# Side-chain replacements in a minibinder against a bacterial carbonic anhydrase

The target is a carbonic anhydrase from a Verrucomicrobiota bacterium.

Target sequence: MATNSYANAGMIFLGMTAEQAAKRRGELTKSQHPFAAIVSCSDSRVPPEIVFDEGLGDLFVVRVAGNVMNDENLGSVEYAVDHLAVRLIVVLGHQRCGAVKAAKDTIAAKTEAPAHIQSLVNAIRPAVEATVKGDLEATVEANVKNVVQALRSSTPILKPKVDSGEVRVIGGYYSLDTGSVTFLEEK

Starting binder: DEYERQFAAYESAIRLYQILLAIYEYLDAEDPQDAEMMARLRVLLERLEVKIAALQRIIDELEQ

Backbone model:
């Protein structure tokens, strides 16, 4: 069929039938309505759609090395909440995160990372300093928790909705060894 | 170690179900205007119920 797209092929790879994939792609031609925004690492082993077993249109994805927060990432999350009515935000860190390891090593060596990589080190530094006696994974989890807290407290868009219960921000940790997500200290 | 992996997947599915259910209940009570999101959440909750049941069966077999 000449109208079968690469997006359909991708959804079939993720477990949809060809018919389901074509129907889903057609539904999305006019708009998107994702149920969650995912703030995760750019690590090629951690694609959110595959990790969460979700398909085209299900997730609004914001990825950067080390799942760090900056103005553009924050604006993307705000857009998802304010314009797309997303109610769930997941900050997803992962086992053996290279950016967190690089920040930890750079800080321990009392050096600087090259060029703009240093901005990642700077964003992760509070987590490194809070977990000096811990292993890499403790720092990974602390970094996730820091980003969760930054989003929960962000005004004027997110904090009121978090306080009212309309929006939930949670942290997750993806294990490369098991392929499973564990949610961090969420009630 | 297979048990640990399956149990972690089970716990994660349960936690996600609880979170999505809480969001669904909030929308139903406070902001029912978003019928499309409510329908999407209902589908996701049903998928998670199936997934949780499947994981429960696997865990039960591993515990024998």
């Amino acid at each position: 069929m000449a109208t079968n797209s690469y997006a359909n092929a991708g959804m079939i790879f993720l477990g949809m039938t060809a018919e389901q994939a074509a129907k889903r792609r057609g539904e999305l031609t006019k708009s998107q309505h994702p149920f969650a925004a995912i703030v995760s690492c750019s690590d090629s082993r951690v694609p959110p759609e595959i990790v969460f077993d979700e398909g085209l249109g299900d997730l609004f994805v914001v990825r950067v090395a080390g799942n760090v927060m900056n103005d553009e990432n924050l604006g993307s999350v705000e857009y998802a909440v304010d314009h797309l009515a997303v109610r769930l935000i997941v900050v997803l860190g992962h086992q053996r995160c290279g950016a967190v390891k690089a920040a930890k090593d750079t800080i321990a060596a009392k050096t600087e990372a090259p060029a703009h990589i240093q901005s990642l080190v700077n964003a992760i530094r509070p987590a490194v300093e809070a977990t000096v006696k811990g292993d890499l994974e403790a720092t990974v989890e602390a970094n996730v928790k820091n980003v969760v807290q930054a989003l929960r407290s962000s005004t004027p868009i997110l904090k009121p909705k978090v306080d009212s219960g309309e929006v939930r921000v949670i942290g997750g940790y993806y294990s490369l060894d098991t392929g499973s997500v564990t949610f961090l200290e969420e009630k | 170690d297979e048990y640990e992996r399956q149990f972690a997947a089970y716990e994660s599915a349960i936690r996600l179900y609880q979170i999505l259910l809480a969001i669904y209940e909030y929308l139903d009570a406070e902001d029912p205007q978003d019928a499309e999101m409510m329908a999407r959440l209902r589908v996701l909750l049903e998928r998670l119920e199936v997934k949780i049941a499947a994981l429960q069966r696997i865990i039960d077999e591993l515990e024998q």

All structures and binding effects described here come from computational prediction, not from laboratory measurement.

## The target's strand from Ser180 to Phe183

The Ala8Asn variant is predicted to bring no gain and no loss, so the starting design remains the reference for comparison. Ala8, in the binder's first helix, only grazes target Ser180 and Val181. Asparagine could form hydrogen bonds there, but it finds no lasting partner in this pose. A salt bridge from binder Asp31 to target Arg87 also disappears, at no evident cost.

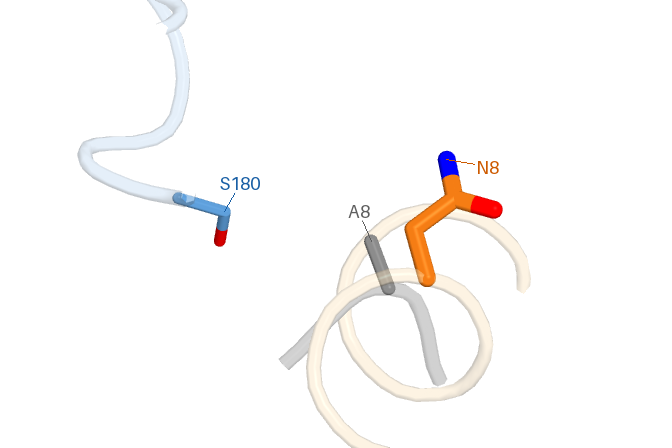
Ala8Asn beside target Ser180, with the old side chain in gray, the new one in orange and target residues in blue. Throughout, dashed lines are the polar contacts of just the one model drawn; the text follows the consensus of the predictions, so the two can differ.

For Arg15Lys/Asp34Tyr/Arg47His, the predicted call is reduced binding, and the variant is set aside. In the reference, binder Arg15 lies against target Phe183 and Glu186, and Asp34 in helix 2 brushes target Ala85 and Arg87. Binder Arg47 forms a salt bridge with target Glu54 and a hydrogen bond to the Asp53 backbone. A shorter, mostly uncharged histidine would struggle to do the same, but the variant cannot be docked reliably, so the cause stays uncertain.

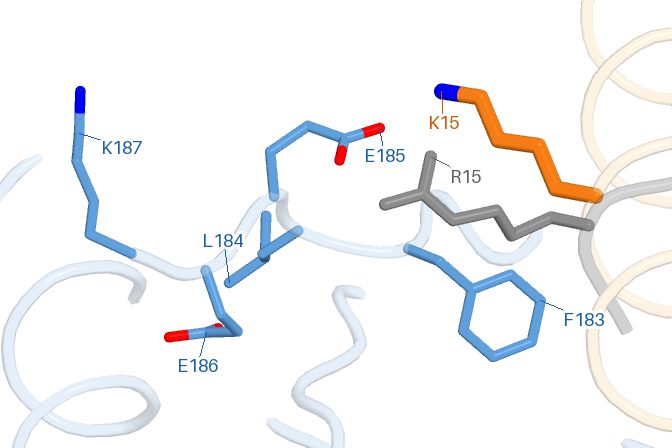
Arg15Lys with target residues Phe183 through Lys187.

Once Ser12Asn/Tyr26Asn is introduced, the modelled interaction stays about as strong, and the reference stands. Binder Asn12 keeps the serine's hydrogen bond to the backbone of target Val181 but leaves Phe183. Farther along helix 1, Tyr26 rests against target Gly165 and Glu166, whereas the smaller Asn26 only skims Gly165 and Arg168. A new hydrogen bond from binder Arg15 to the target's Leu184 backbone may help offset these losses.

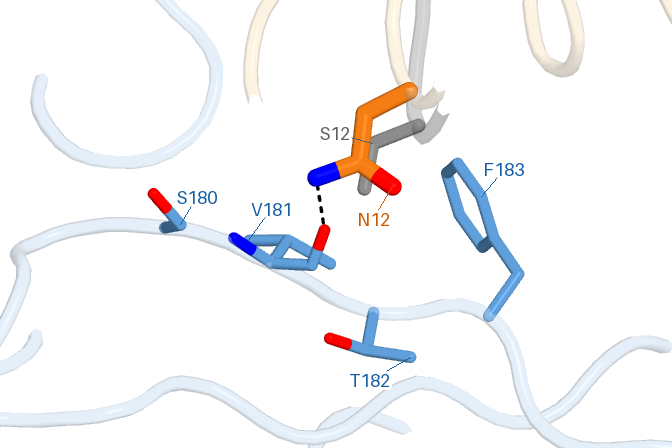
Ser12Asn with target Ser180, Val181, Thr182 and Phe183.

## Helix 2 and the Asp53 loop

The computed verdict on Leu20Ala/Leu44Ile/Lys51Arg is neutral for binding, so it is not carried forward. Binder Ala20 gives up the leucine's light contact with target Phe35 and Leu88, while Ile44 covers Phe35 as Leu44 does. Lys51 has no regular partner, but Arg51 forms salt bridges with target Asp53 and Glu54 and hydrogen bonds to the Phe52 and Asp53 backbone. Meanwhile, binder Arg47 loses its bond to that backbone and Leu16 leaves target Phe183, so gains and losses may simply cancel.

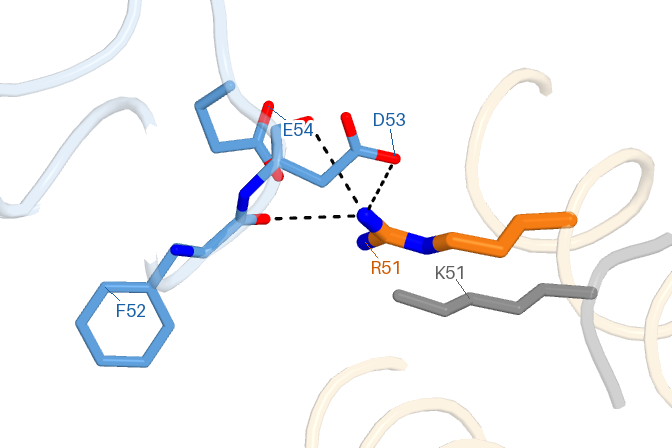
Lys51Arg with target Phe52, Asp53 and Glu54.

The takeaway for Arg5Gln/Arg47His/Lys51Tyr is that predicted binding deteriorates sharply, and it is discarded. Binder Arg5 sits against target Thr178 in the reference, and the other replacements remove positive charge near the acidic Asp53 and Glu54. No dependable pose emerges. Both variants containing Arg47His fare poorly, which casts suspicion on it, though neither tests it alone.

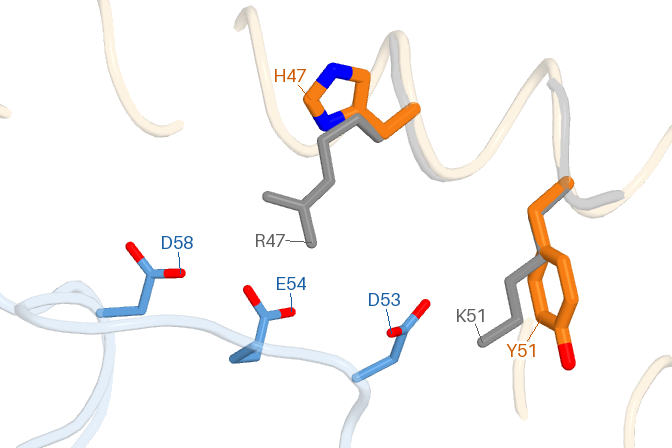
Lys51Tyr and Arg47His, with the variant laid onto the earlier design's pose, near target Asp53, Glu54 and Asp58.

## Along the face of helix 1

With Ala9Val/Leu20Val/Ala22Glu in place, the target is predicted to be engaged far better, and this variant becomes the reference. Binder Val9 extends the alanine's light contact with target Ser180 to Val181 and Thr182. Val20 still grazes target Leu88 but no longer Phe35, against which binder Arg40 now settles. Glu22 turns a marginal contact with target Arg168 into a salt bridge. That charge pair is an attractive explanation, but the three replacements arrive together and share the credit.

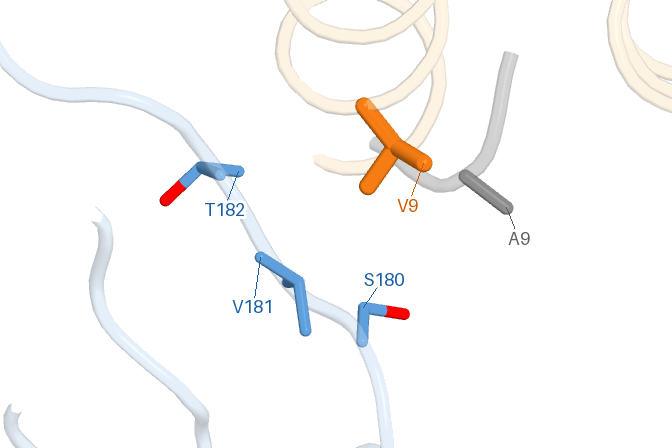
Ala9Val with target Ser180, Val181 and Thr182.

The Ala8Asn/Arg15Gln variant is a keeper: it is predicted to bind better and takes over as the reference. The binder moves, and its Asn8 now hydrogen-bonds to target Ser180 and the Thr178 backbone, where the alanine only brushes Thr182. Gln15 lies against target Phe183, which Arg15 merely skims in the outgoing reference. Binder Ser12 loses its hold on Thr182 and Phe183, but Arg5 gains hydrogen bonds to target Tyr174 and the backbone of Leu176 and Asp177. Since Ala8Asn does nothing for the starting design, any value it has probably depends on the surrounding sequence and pose.

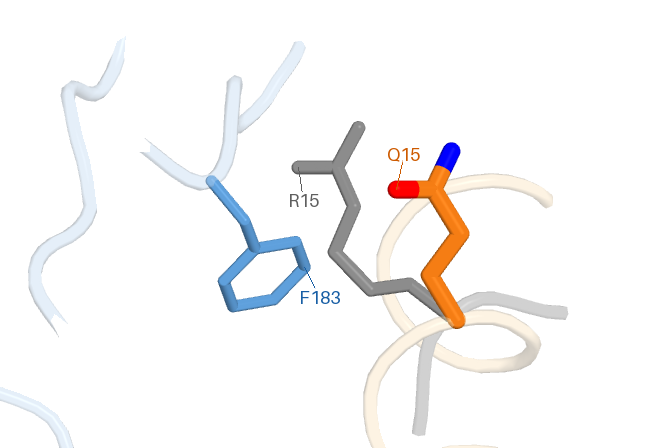
Arg15Gln beside target Phe183, with the old binder laid onto the new pose.

For Val9Ala/Ile14Tyr/Gln15Arg, the prediction is reduced binding, so the reference is kept. Binder Val9, by now lightly touching target Ile50, Val51, Asp53 and Gly179, becomes an alanine that only grazes Ser180. Position 14 has no consistent target contact with either side chain. Arg15 still reaches target Phe183, but it brings a positive charge close to Arg168. The pose changes and the hydrogen bonds of binder Arg5 break. Both the repulsion and the smaller residue at position 9 could contribute.

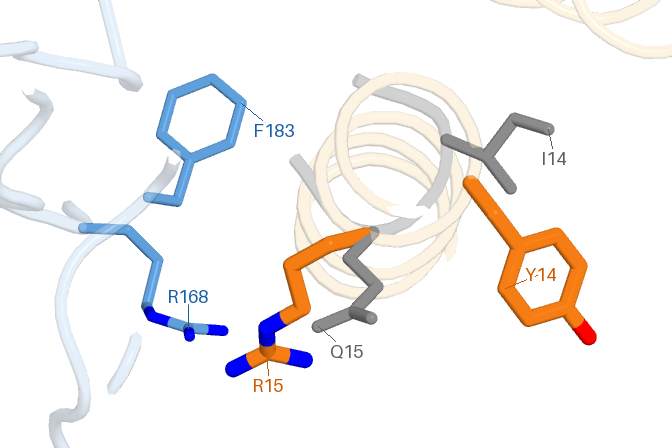
Gln15Arg and Ile14Tyr with target Arg168 and Phe183, the old binder laid onto the new pose.

## The binder's tyrosines and their neighbors

Once Tyr10Asp is introduced, the modelled interaction weakens greatly, and the variant is dropped. Binder Tyr10 in helix 1 leans against target Asp53. Aspartate removes the ring and would put one negative charge near another. No trustworthy pose is found, so this result alone cannot separate repulsion from lost packing.

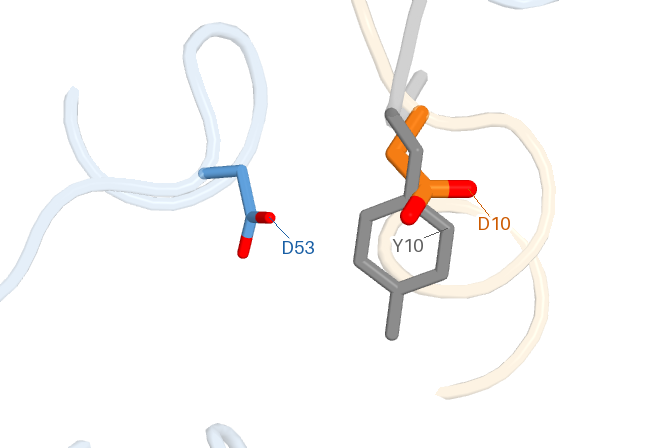
Tyr10Asp beside target Asp53.

The computed verdict on Tyr26Phe/Lys51Pro is strongly destabilizing for binding, which leaves the reference in place. Binder Tyr26 touches target Gly165 and hydrogen-bonds to the Ser164 backbone. Phenylalanine still lies against that region but lacks the hydroxyl for the bond. In this reference, binder Lys51 forms salt bridges with target Asp53 and Glu54 and bonds to the Asp53 backbone. Proline loses all of this and probably distorts helix 2 as well. The binder shifts, and its Arg5 loses its hydrogen bonds. Proline is the likelier culprit, given that an earlier variant tolerates asparagine at position 26, albeit in another background.

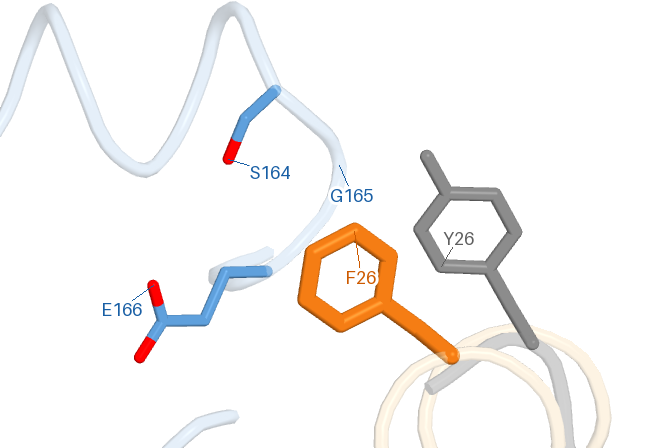
Tyr26Phe with target Ser164, Gly165 and Glu166.

The takeaway for Tyr10Lys is a steep fall in predicted binding, so it is not kept. Binder Lys10 might be expected to pair with target Asp53, yet it makes no lasting contact. The pose moves, breaking hydrogen bonds from binder Arg5 to target Tyr174 and Leu176, and from Asn8 to Thr178. Because either charge does badly here, the tyrosine's bulk and shape seem to matter more than electrostatics.

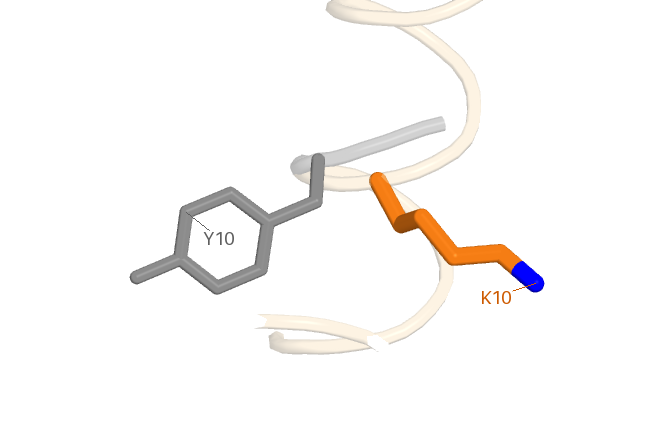
Tyr10Lys with the old binder laid onto the new pose, where no target residue is close enough to be drawn.

With Tyr24Leu in place, the target is predicted to be engaged far worse than by the reference, and the tyrosine stays. Binder Tyr24 lies against target Arg87, a pairing that suits a flat aromatic ring and an arginine side chain. The shorter leucine does not keep that contact. The binder shifts, and its Arg5, far along the same helix, again loses its hydrogen bonds. This suggests that the ring helps position the whole helix.

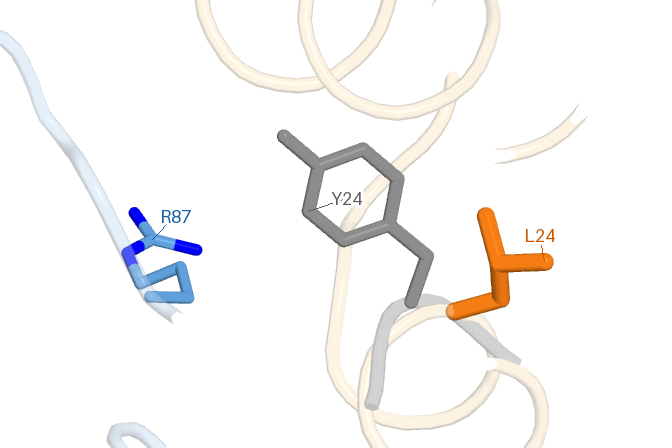
Tyr24Leu beside target Arg87.

## Around His33, Arg168 and Phe183

The Glu36Gln variant brings neither gain nor loss in predicted binding, and the reference is unchanged. Although binder Glu36 in helix 2 touches target His33 in the starting design, neither it nor glutamine holds a target contact in the present pose. Its charge therefore seems dispensable.

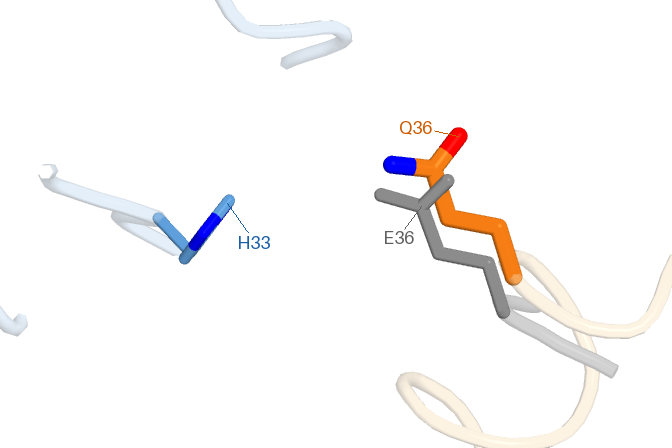
Glu36Gln near target His33.

For Glu22Asp/Ile23Thr/Arg40Met, the predicted call is much weaker binding, and it is discarded. Binder Asp22 preserves the salt bridge with target Arg168, though on a shorter side chain. Ile23 nestles among target Arg87, Leu88 and Arg168, while the smaller, polar threonine reaches only Arg87. Met40 trades the arginine's hydrogen bond to the target's His33 backbone for contact with Phe35. The pose moves and binder Arg5 loses its hydrogen bonds. Poorer hydrophobic packing is a plausible cause, but no replacement is isolated.

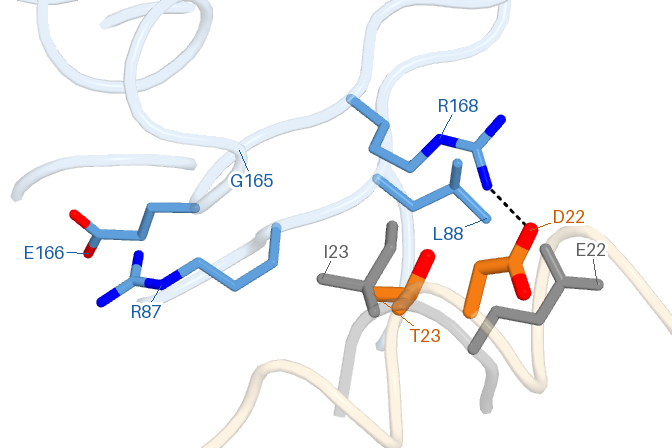
Ile23Thr and Glu22Asp with target Arg87, Leu88, Gly165, Glu166 and Arg168.

Once Ile19Arg is introduced, the modelled interaction strengthens, making this variant the new reference. Binder Ile19 sits among target Leu88, Arg168, Ile170 and Phe183. Arginine retains only Phe183 from that group but adds a salt bridge with Glu185. Its long hydrocarbon stem can lie against a ring while its charged tip reaches an acid, which probably explains the gain. Elsewhere, binder Asp34 pairs with target Arg87 and Met37 meets His33 and Phe35, while binder Arg47 loses a salt bridge to target Asp58.

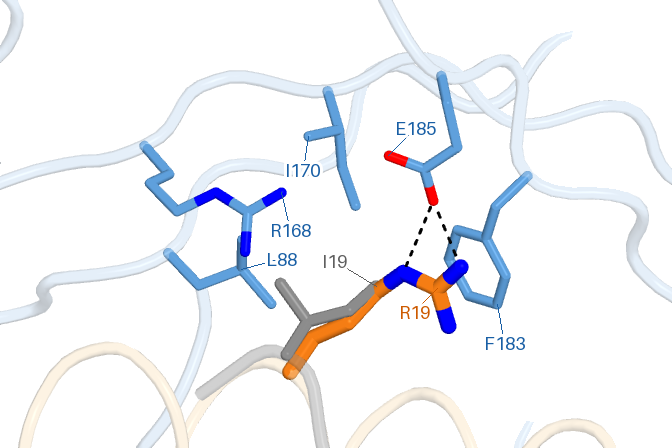
Ile19Arg with target Leu88, Arg168, Ile170, Phe183 and Glu185.

## The whole interface

The best design overall carries Ala8Asn/Ala9Val/Arg15Gln/Ile19Arg/Leu20Val/Ala22Glu. It is predicted to bind far better than the starting design, and its interface is modelled with confidence.

Final binder: DEYERQFNVYESAIQLYQRVLEIYEYLDAEDPQDAEMMARLRVLLERLEVKIAALQRIIDELEQ

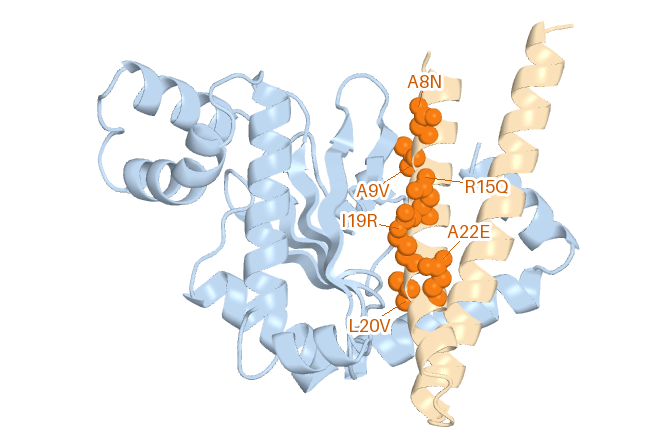
The final complex, with the target in pale blue, the binder in pale orange and the side chains that differ from the start as orange spheres.

The predictions favor a binder whose first helix does most of the work. Near its beginning, hydrogen-bonding side chains at binder positions 5, 8 and 12 meet the target between Tyr174 and Val181. Losing the Arg5 bonds repeatedly accompanies weaker predicted binding. The clearest evidence is for keeping binder Tyr10 against target Asp53 and Tyr24 against Arg87, and for an arginine at position 19 spanning Phe183 and Glu185.

Combined replacements give less direct support to binder valines at 9 and 20, a neutral glutamine at 15 and a glutamate at 22 facing target Arg168. The same holds for hydrophobic Ile23 beside target Leu88 and for Tyr26 near Ser164. In helix 2, the favored design covers target Phe35 with Met37, Leu41 and Leu44, and pairs binder Asp34, Arg40 and Lys51 with target Arg87, Asp58 and Asp53, respectively.

The predictions argue against either charge at binder position 10 and against leucine at 24. More tentatively, they disfavor returning to arginine at 15, a small polar residue at 23, histidine at 47 and proline at 51.